Side-chain substitutions in a minibinder against 4a-hydroxytetrahydrobiopterin dehydratase

The starting design is an 87-residue minibinder that rests its second helix and third strand against 4a-hydroxytetrahydrobiopterin dehydratase from Pseudomonadota. All structures and binding effects here are computed predictions, not measurements.

Target sequence: MSFDMSDELQGWERRDKPPTLYRRFSFERYAQTRAFLDALSVLCDEFKRHPQNISFGTTYVNVTLEPADDKVFASQDETFAARISALAEQGK

Starting design: SVEKKIRETLEEIAKKYEELKKELEDEDITVEIKGNEVHVNFPPEKFLDVFKRIKEVMDEFYDNFKVEILIDLGNQELIVKVEPKKQ

Predicted complex (target, then binder):
Amino acid sequence: MSFDMSDELQGWERRDKPPTLYRRFSFERYAQTRAFLDALSVLCDEFKRHPQNISFGTTYVNVTLEPADDKVFASQDETFAARISALAEQGK
Amino acid sequence: SVEKKIRETLEEIAKKYEELKKELEDEDITVEIKGNEVHVNFPPEKFLDVFKRIKEVMDEFYDNFKVEILIDLGNQELIVKVEPKKQ
Repeated sequence: MSFDMSDELQGWERRDKPPTLYRRFSFERYAQTRAFLDALSVLCDEFKRHPQNISFGTTYVNVTLEPADDKVFASQDETFAARISALAEQGK
Repeated sequence: SVEKKIRETLEEIAKKYEELKKELEDEDITVEIKGNEVHVNFPPEKFLDVFKRIKEVMDEFYDNFKVEILIDLGNQELIVKVEPKKQ
């Protein structure tokens, strides 16, 4: 097992029609949700990339990603997903 | 009176996005109130500007209303839904 892409996708739901990665992030109160959203906007600027869908309320954020290129997920997409997951851990 | 407060809130939210449209000088941004929702269409390159403004909207209203937000880049659309808080 020289390739470890599945570990970086832990917590993400993968779908195939169309190819997407989905994850719901939950928070105890709005201050944490807001910190995650702020960090997410910084990350999007860093990657020059944004999720296909974002939905959120007071205590949750749902993120949907599509592949950056060629309708196939690659390591760059998994890196982006892993970085988003890390933001949620930092705010907790 | 709750219905009136929701309408006033939707109008305030729509005004914030009309101000964003003016600030960005972008005529492709459109703002419409539909029912209990504000609908904003925007070009994809304005995603971060729209996203940052949503957080300001949420900050102002989350405590008094149930505010739910959807950004759908496939349709180049933001939807802000406002409902009464229950309980």

The binder's strand pairs with a target strand, with binder residues Ile69, Ile71 and Leu73 making backbone hydrogen bonds to the target's Phe56, Ile54 and Gln52, respectively. The binder's helix lies across that strand and a neighbouring target helix. At one end, its Phe47, Leu48 and Phe51 cover a patch that includes the target's Leu37, Leu40, Cys44 and Ile54. Further along, its Lys55 and Asp59 form salt bridges with the target's Asp38 and Arg34, while its Met58 and Tyr62 lean on the target's Tyr30. Each variant makes one substitution in the running best, initially this design, and is compared with it.

1. Q: What happens with serine in place of Ile71, on the binder's third strand? A: Predicted binding is reduced. Serine keeps the backbone hydrogen bond to the target's Ile54 but loses the packing against it. The binder's Phe47 and Leu48 also lose contacts, although its Phe51 gains one with the target's Phe56. A small polar side chain probably supports this nonpolar patch poorly, so Ile71 stays.

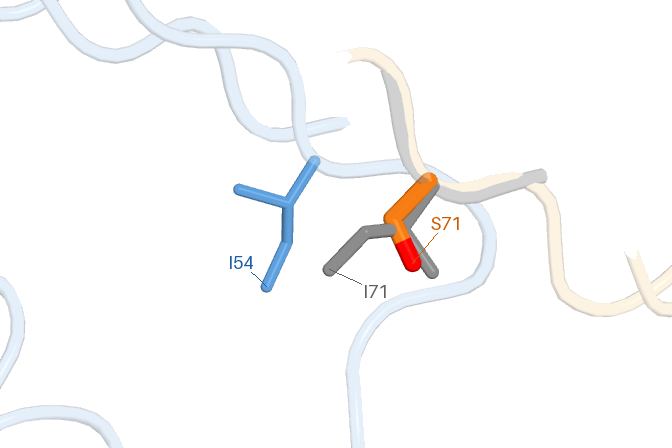
Serine in place of Ile71 beside the target's Ile54, with the old side chain gray, the new one orange and target residues blue. Here and below, any dashes link polar atoms that lie close in one sampled model; some don't hold up in repeat predictions, and the text doesn't count them.

2. Q: How does phenylalanine in place of Leu48, on the binder's second helix, fare? A: Predicted binding is essentially unchanged. Leucine lies against the target's Ser41 and Asp45, whereas the ring keeps Asp45 and trades Ser41 for Cys44 and His50. Meanwhile the binder's Phe51 leaves the target's Leu40. The larger group seems to redistribute the packing without net benefit, and Leu48 is retained.

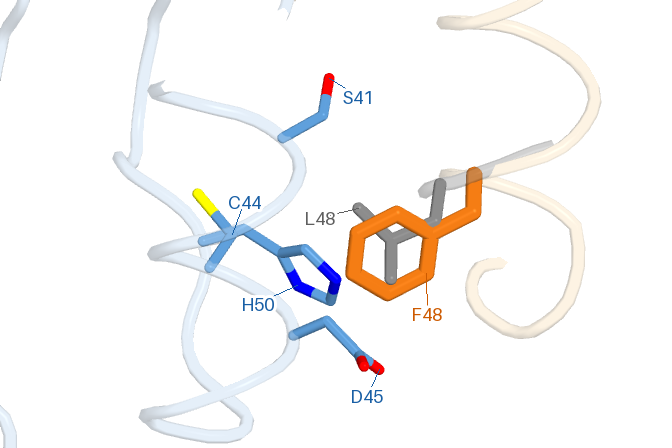
Phenylalanine in place of Leu48, with the target's Ser41, Cys44, Asp45 and His50.

3. Q: What about threonine in place of Leu73, in the loop after the binder's third strand? A: The variant is about level by the score. Threonine preserves the contact with the target's His50 and the backbone bond to its Gln52, and replaces packing on Gln52 with another hydrogen bond to that residue's backbone. The binder's Asp72 also settles against the target's Asn53. These gains may simply offset the lost nonpolar surface, and the substitution is not kept.

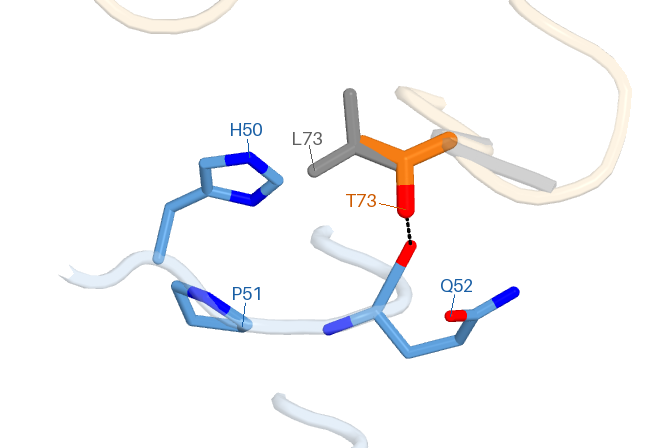
Threonine in place of Leu73, with the target's His50, Pro51 and Gln52.

4. Q: What follows from valine in place of Met58, on the binder's second helix? A: This variant is inferior by the score. Methionine stretches across the target's Tyr30, Phe56 and Gly57, but valine reaches only Tyr30. The binder's Asp59 also loses a backbone hydrogen bond with that tyrosine. The site appears to need a long side chain to span it, so Met58 remains.

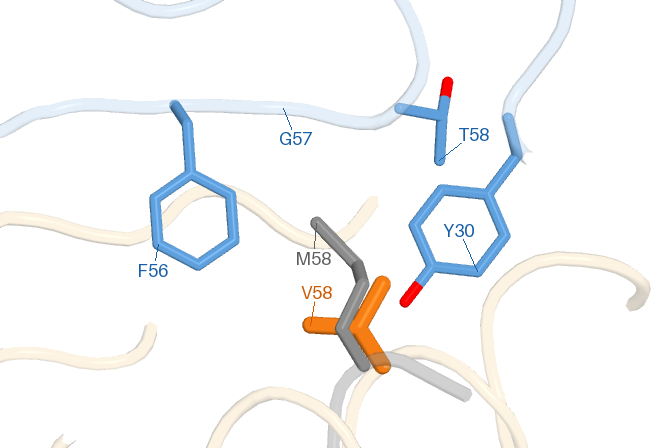
Valine in place of Met58, with the target's Tyr30, Phe56, Gly57 and Thr58.

5. Q: What does glycine in place of Asp72, on the binder's third strand, do? A: It leaves predicted binding much as it was. Both residues only graze the target's Gln52 and Asn53, so there is little to lose. Elsewhere, the binder's Leu48 shifts from the target's Ser41 to Cys44, and the binder's Lys52 gains a contact with Ser41 and a salt bridge to the target's Asp45. These bring no evident advantage, and Asp72 stays.

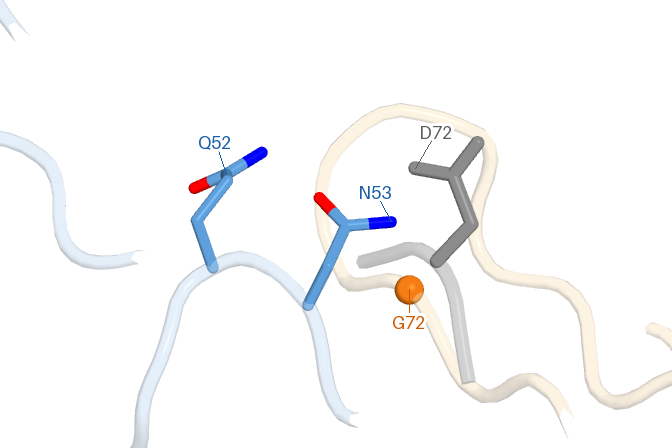
Glycine in place of Asp72, with the target's Gln52 and Asn53.

6. Q: What is the effect of leucine in place of Asp59, on the binder's second helix? A: Predicted binding is greatly reduced. Aspartate hydrogen-bonds to the target's Tyr30 and forms a salt bridge with its Arg34, while leucine merely rests against Tyr30. The binder's Lys55 also loses contact with the target's Leu37 and its hydrogen bond to Ser41, and the binder's Phe51 leaves the target's Leu40. Leucine is similar in size, so the missing carboxylate is the likely cause. Asp59 is kept.

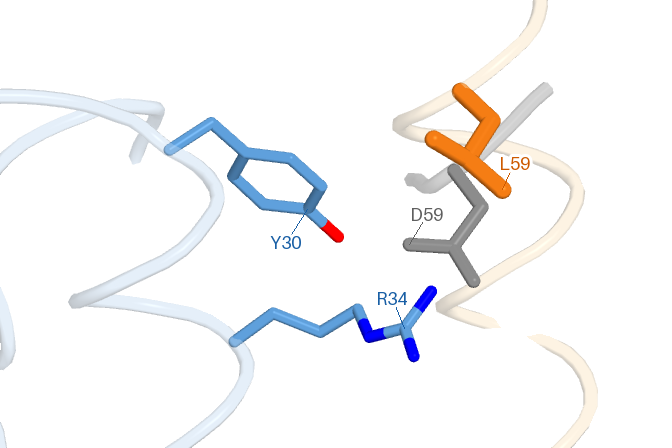
Leucine in place of Asp59, with the target's Tyr30 and Arg34.

7. Q: How does the design respond to lysine in place of Gly74, in the loop after its third strand? A: There is no appreciable change in predicted binding. Glycine scarcely reaches the target's Gln52, whereas lysine lies against it and forms a salt bridge with the target's Glu66. A charge pair at the rim may earn little because water competes for both partners. The running best keeps its glycine.

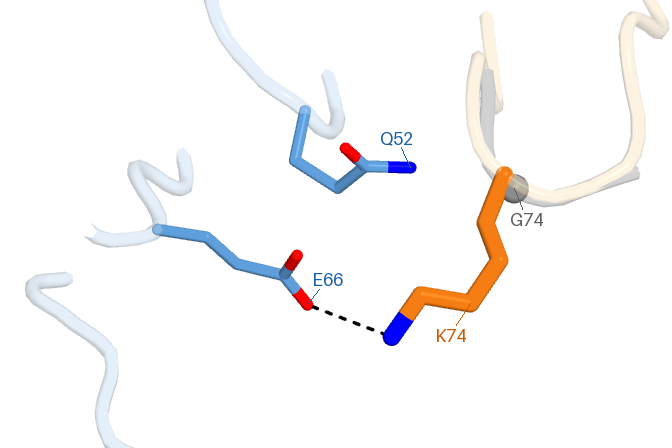
Lysine in place of Gly74, with the target's Gln52 and Glu66.

8. Q: And tryptophan in place of Tyr62, on the binder's second helix? A: The two designs are comparable by the score. Either ring sits against the target's Tyr30 and Thr58, and the larger one finds no new partner. Tyrosine apparently covers the available surface already, and it stays.

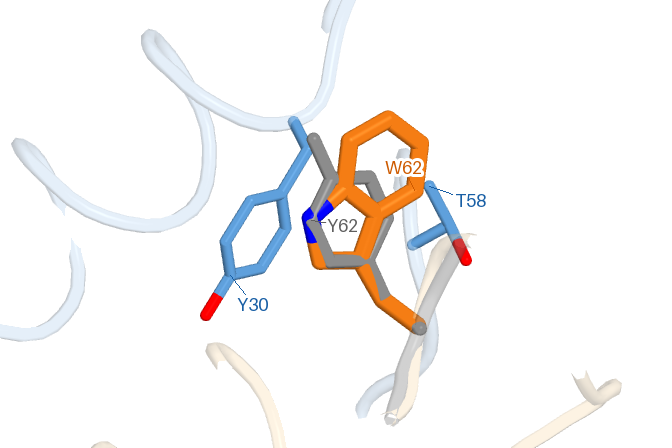
Tryptophan in place of Tyr62, with the target's Tyr30 and Thr58.

9. Q: What comes of glutamine in place of Phe47, on the binder's second helix? A: Predicted binding is reduced. The phenyl ring nestles among the target's Cys44, His50 and Ile54, but glutamine keeps only His50. The binder's Leu48 also parts from the target's Ser41. A flexible polar amide is probably a poor replacement for a broad nonpolar face here, so Phe47 is retained.

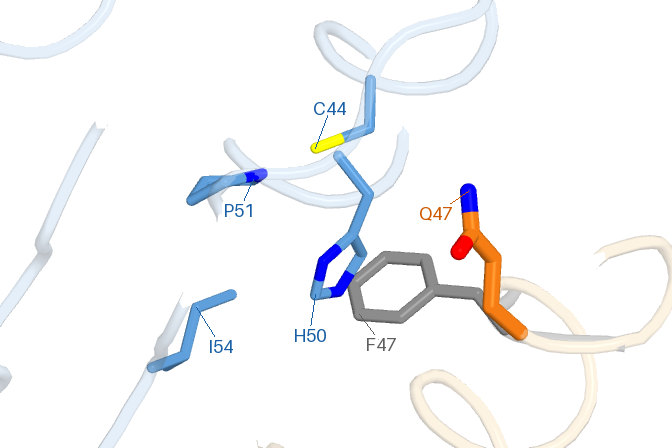
Glutamine in place of Phe47, with the target's Cys44, His50, Pro51 and Ile54.

10. Q: Where does leucine in place of Ile69, on the binder's third strand, leave the design? A: It is inferior by the score. Both isomers make a backbone hydrogen bond to the target's Phe56 and lie against it, and the only loss is between the binder's Phe47 and the target's Ile54. Local contacts thus explain little. Leucine lacks the branch at the beta carbon that favors strands, which may matter. The variant is set aside.

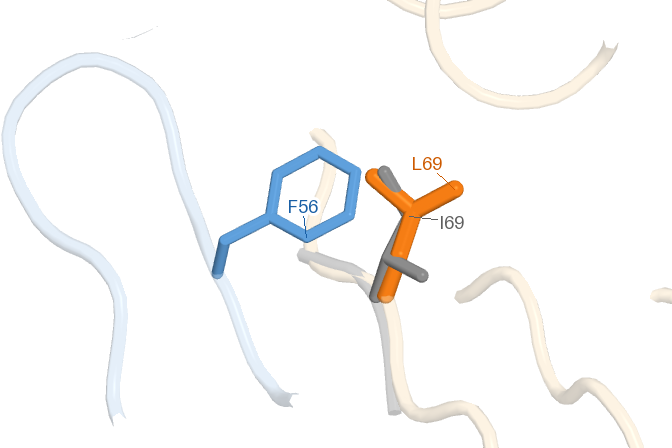
Leucine in place of Ile69, with the target's Phe56.

11. Q: What happens with valine in place of Ile69, at the same strand position? A: Predicted binding is improved. The backbone bond and the packing with the target's Phe56 both persist, so the contacts do not account for the gain. One possibility is that valine keeps the beta branching that leucine lacks while fitting more easily than isoleucine. The Val69 variant becomes the running best.

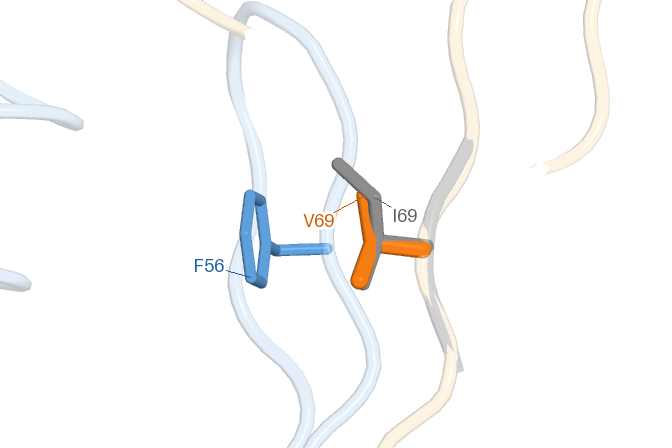
Valine in place of Ile69, with the target's Phe56.

12. Q: How does arginine in place of Phe51, on the binder's second helix, fare? A: The score rates it inferior. Phenylalanine touches the target's Leu37, Leu40, Ser41 and Ile54, and arginine retains only Ser41. The binder's Phe47 also comes away from the target's Cys44 and Ile54, and the binder's Leu48 from Ser41. A charge in this largely nonpolar patch plausibly unsettles the neighbouring packing. Phe51 stays.

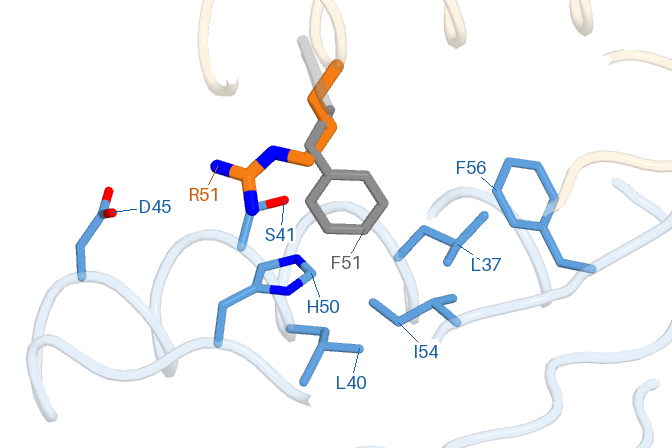
Arginine in place of Phe51, with target residues including Leu37, Leu40, Ser41 and Ile54.

13. Q: What about isoleucine in place of Phe51, at that same helix position? A: Predicted binding is about the same. Isoleucine gives up the ring's close packing and only brushes the target's Ser41 and Ile54, but the binder's other contacts survive. This suggests that arginine's penalty comes more from its charge or its disturbance of neighbours than from the missing ring. The running best keeps Phe51.

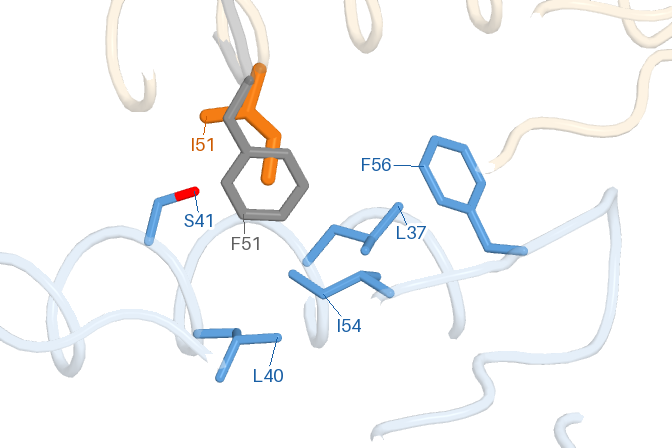
Isoleucine in place of Phe51, with the target's Leu37, Leu40, Ser41, Ile54 and Phe56.

14. Q: What does arginine in place of Leu70, on the binder's third strand, do? A: It makes no real difference to predicted binding. In the running best, leucine only skims the target's Asn53, Ile54 and Ser55. Arginine lies against Ser55, while the binder's Phe47 loses the target's Cys44. Side chains alternate along a strand, so this one probably points away from the nonpolar patch, where a charge is tolerable. The substitution is not adopted.

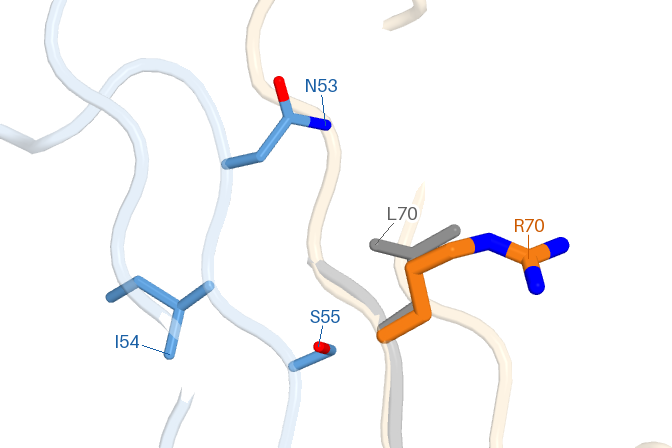
Arginine in place of Leu70, with the target's Asn53, Ile54 and Ser55.

15. Q: What follows from glycine in place of Asp59, on the binder's second helix? A: Predicted binding is reduced. The hydrogen bonds with the target's Tyr30 and the salt bridge to its Arg34 disappear, leaving a faint touch on Tyr30. The binder's Lys55 again loses the target's Leu37 and Ser41. Glycine's penalty is smaller than leucine's, perhaps because it removes the carboxylate without putting a greasy group beside polar partners. Asp59 remains.

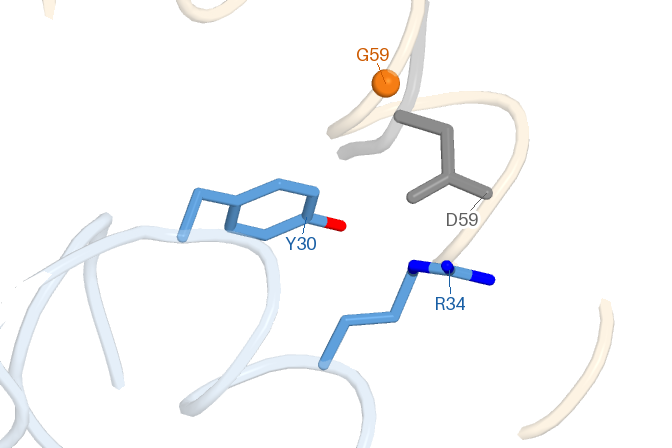
Glycine in place of Asp59, with the target's Tyr30 and Arg34.

16. Q: What is the effect of valine in place of Ile71, on the binder's third strand? A: Predicted binding holds roughly steady. In this background, both residues engage the target's Ile54 through the backbone hydrogen bond alone. The binder's Phe51 loses the target's Leu40, and the binder's Lys55 no longer sits close to the like charge of the target's Arg34. Unlike serine, valine is nonpolar and beta-branched, which may be all this position needs. Ile71 is retained.

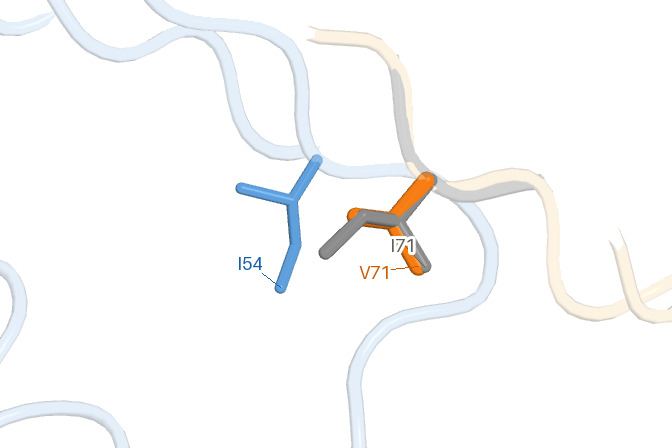
Valine in place of Ile71, with the target's Ile54.

17. Q: How does leucine in place of Asp59 fare now that the binder carries Val69? A: The variant is far inferior by the score. Leucine forfeits the hydrogen bonds and the salt bridge, and hardly reaches the target's Tyr30 or Arg34. The binder's Lys55 gains packing on the target's Asp38, while the binder's Phe47 loses the target's Ile54. These secondary shifts differ from before, which points to the change at Asp59 itself as the common cause. The aspartate stays.

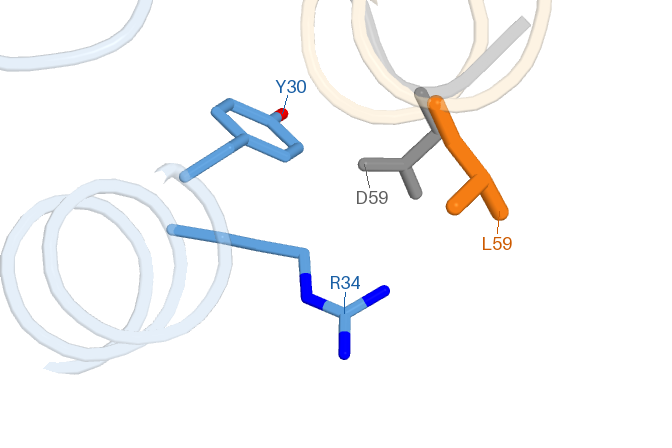
Leucine in place of Asp59 in the Val69 design, with the target's Tyr30 and Arg34.

18. Q: What comes of methionine in place of Leu73, in the loop after the binder's third strand? A: The variant is superior by the score. In the running best, leucine lies against only the target's His50, whereas methionine covers Gln52 as well and keeps the backbone bond to it. Its longer, flexible chain may follow this surface better. The binder's Lys55 also ceases to crowd the target's Arg34, though the same relief brings no gain in the Val71 variant. Met73 joins Val69 in the running best.

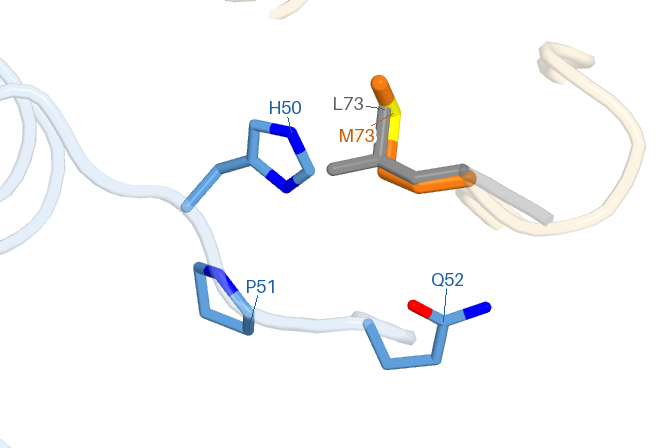
Methionine in place of Leu73, with the target's His50, Pro51 and Gln52.

19. Q: What happens with tyrosine in place of Glu68, on the binder's third strand? A: Predicted binding is effectively unchanged. Glutamate hydrogen-bonds to the target's Tyr60, while tyrosine makes only glancing contact with Tyr60 and the target's Phe56. That bond apparently contributes little, and Glu68 stays.

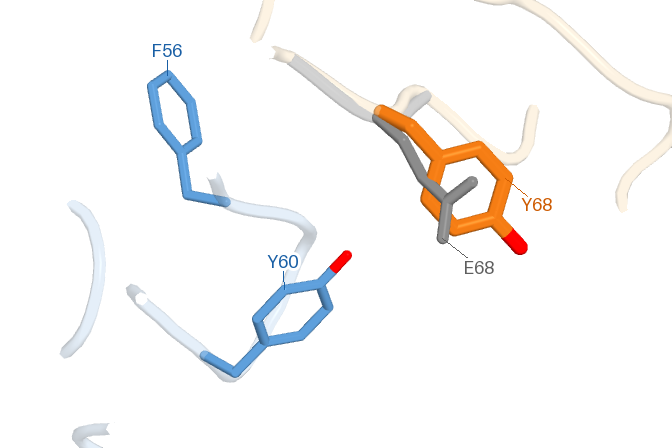
Tyrosine in place of Glu68, with the target's Phe56 and Tyr60.

The best design overall carries valine in place of Ile69 and methionine in place of Leu73. Its predicted binding is improved over the start, and its interface is modelled with confidence.

Final design: SVEKKIRETLEEIAKKYEELKKELEDEDITVEIKGNEVHVNFPPEKFLDVFKRIKEVMDEFYDNFKVEVLIDMGNQELIVKVEPKKQ

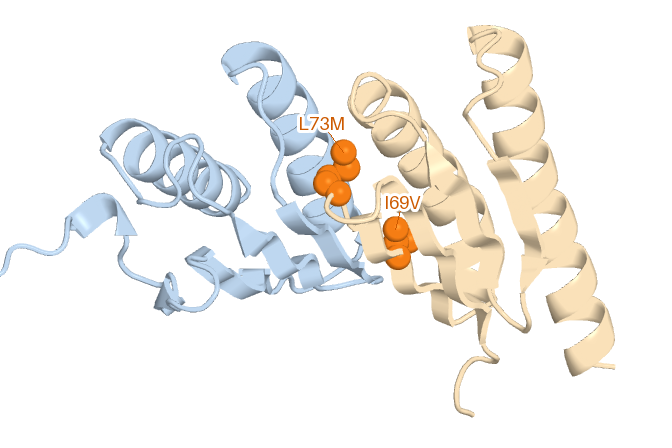
The whole final complex, with the target pale blue, the binder pale orange and the side chains that differ from the start as orange spheres.

What does this target want from a binder? The predictions favor a strand paired with the target's Gln52, Ile54 and Phe56, carrying nonpolar, beta-branched side chains: valine at binder position 69, and isoleucine or valine at 71. Leucine at 69 and serine at 71 are disfavored. At binder position 73, methionine is preferred against the target's His50 and Gln52.

On the binder's helix, the predictions most clearly favor aspartate at 59, facing the target's Tyr30 and Arg34, since glycine is costly there and leucine much more so. They also favor a long methionine at 58, a phenylalanine at 47 and a nonpolar residue at 51, which need not be aromatic. Shortening 58 to valine, or putting glutamine at 47 or arginine at 51, is best avoided. Binder positions 48, 62, 68, 70, 72 and 74 each tolerate the substitution tried, but larger rings and extra salt bridges at these sites bring no predicted gain.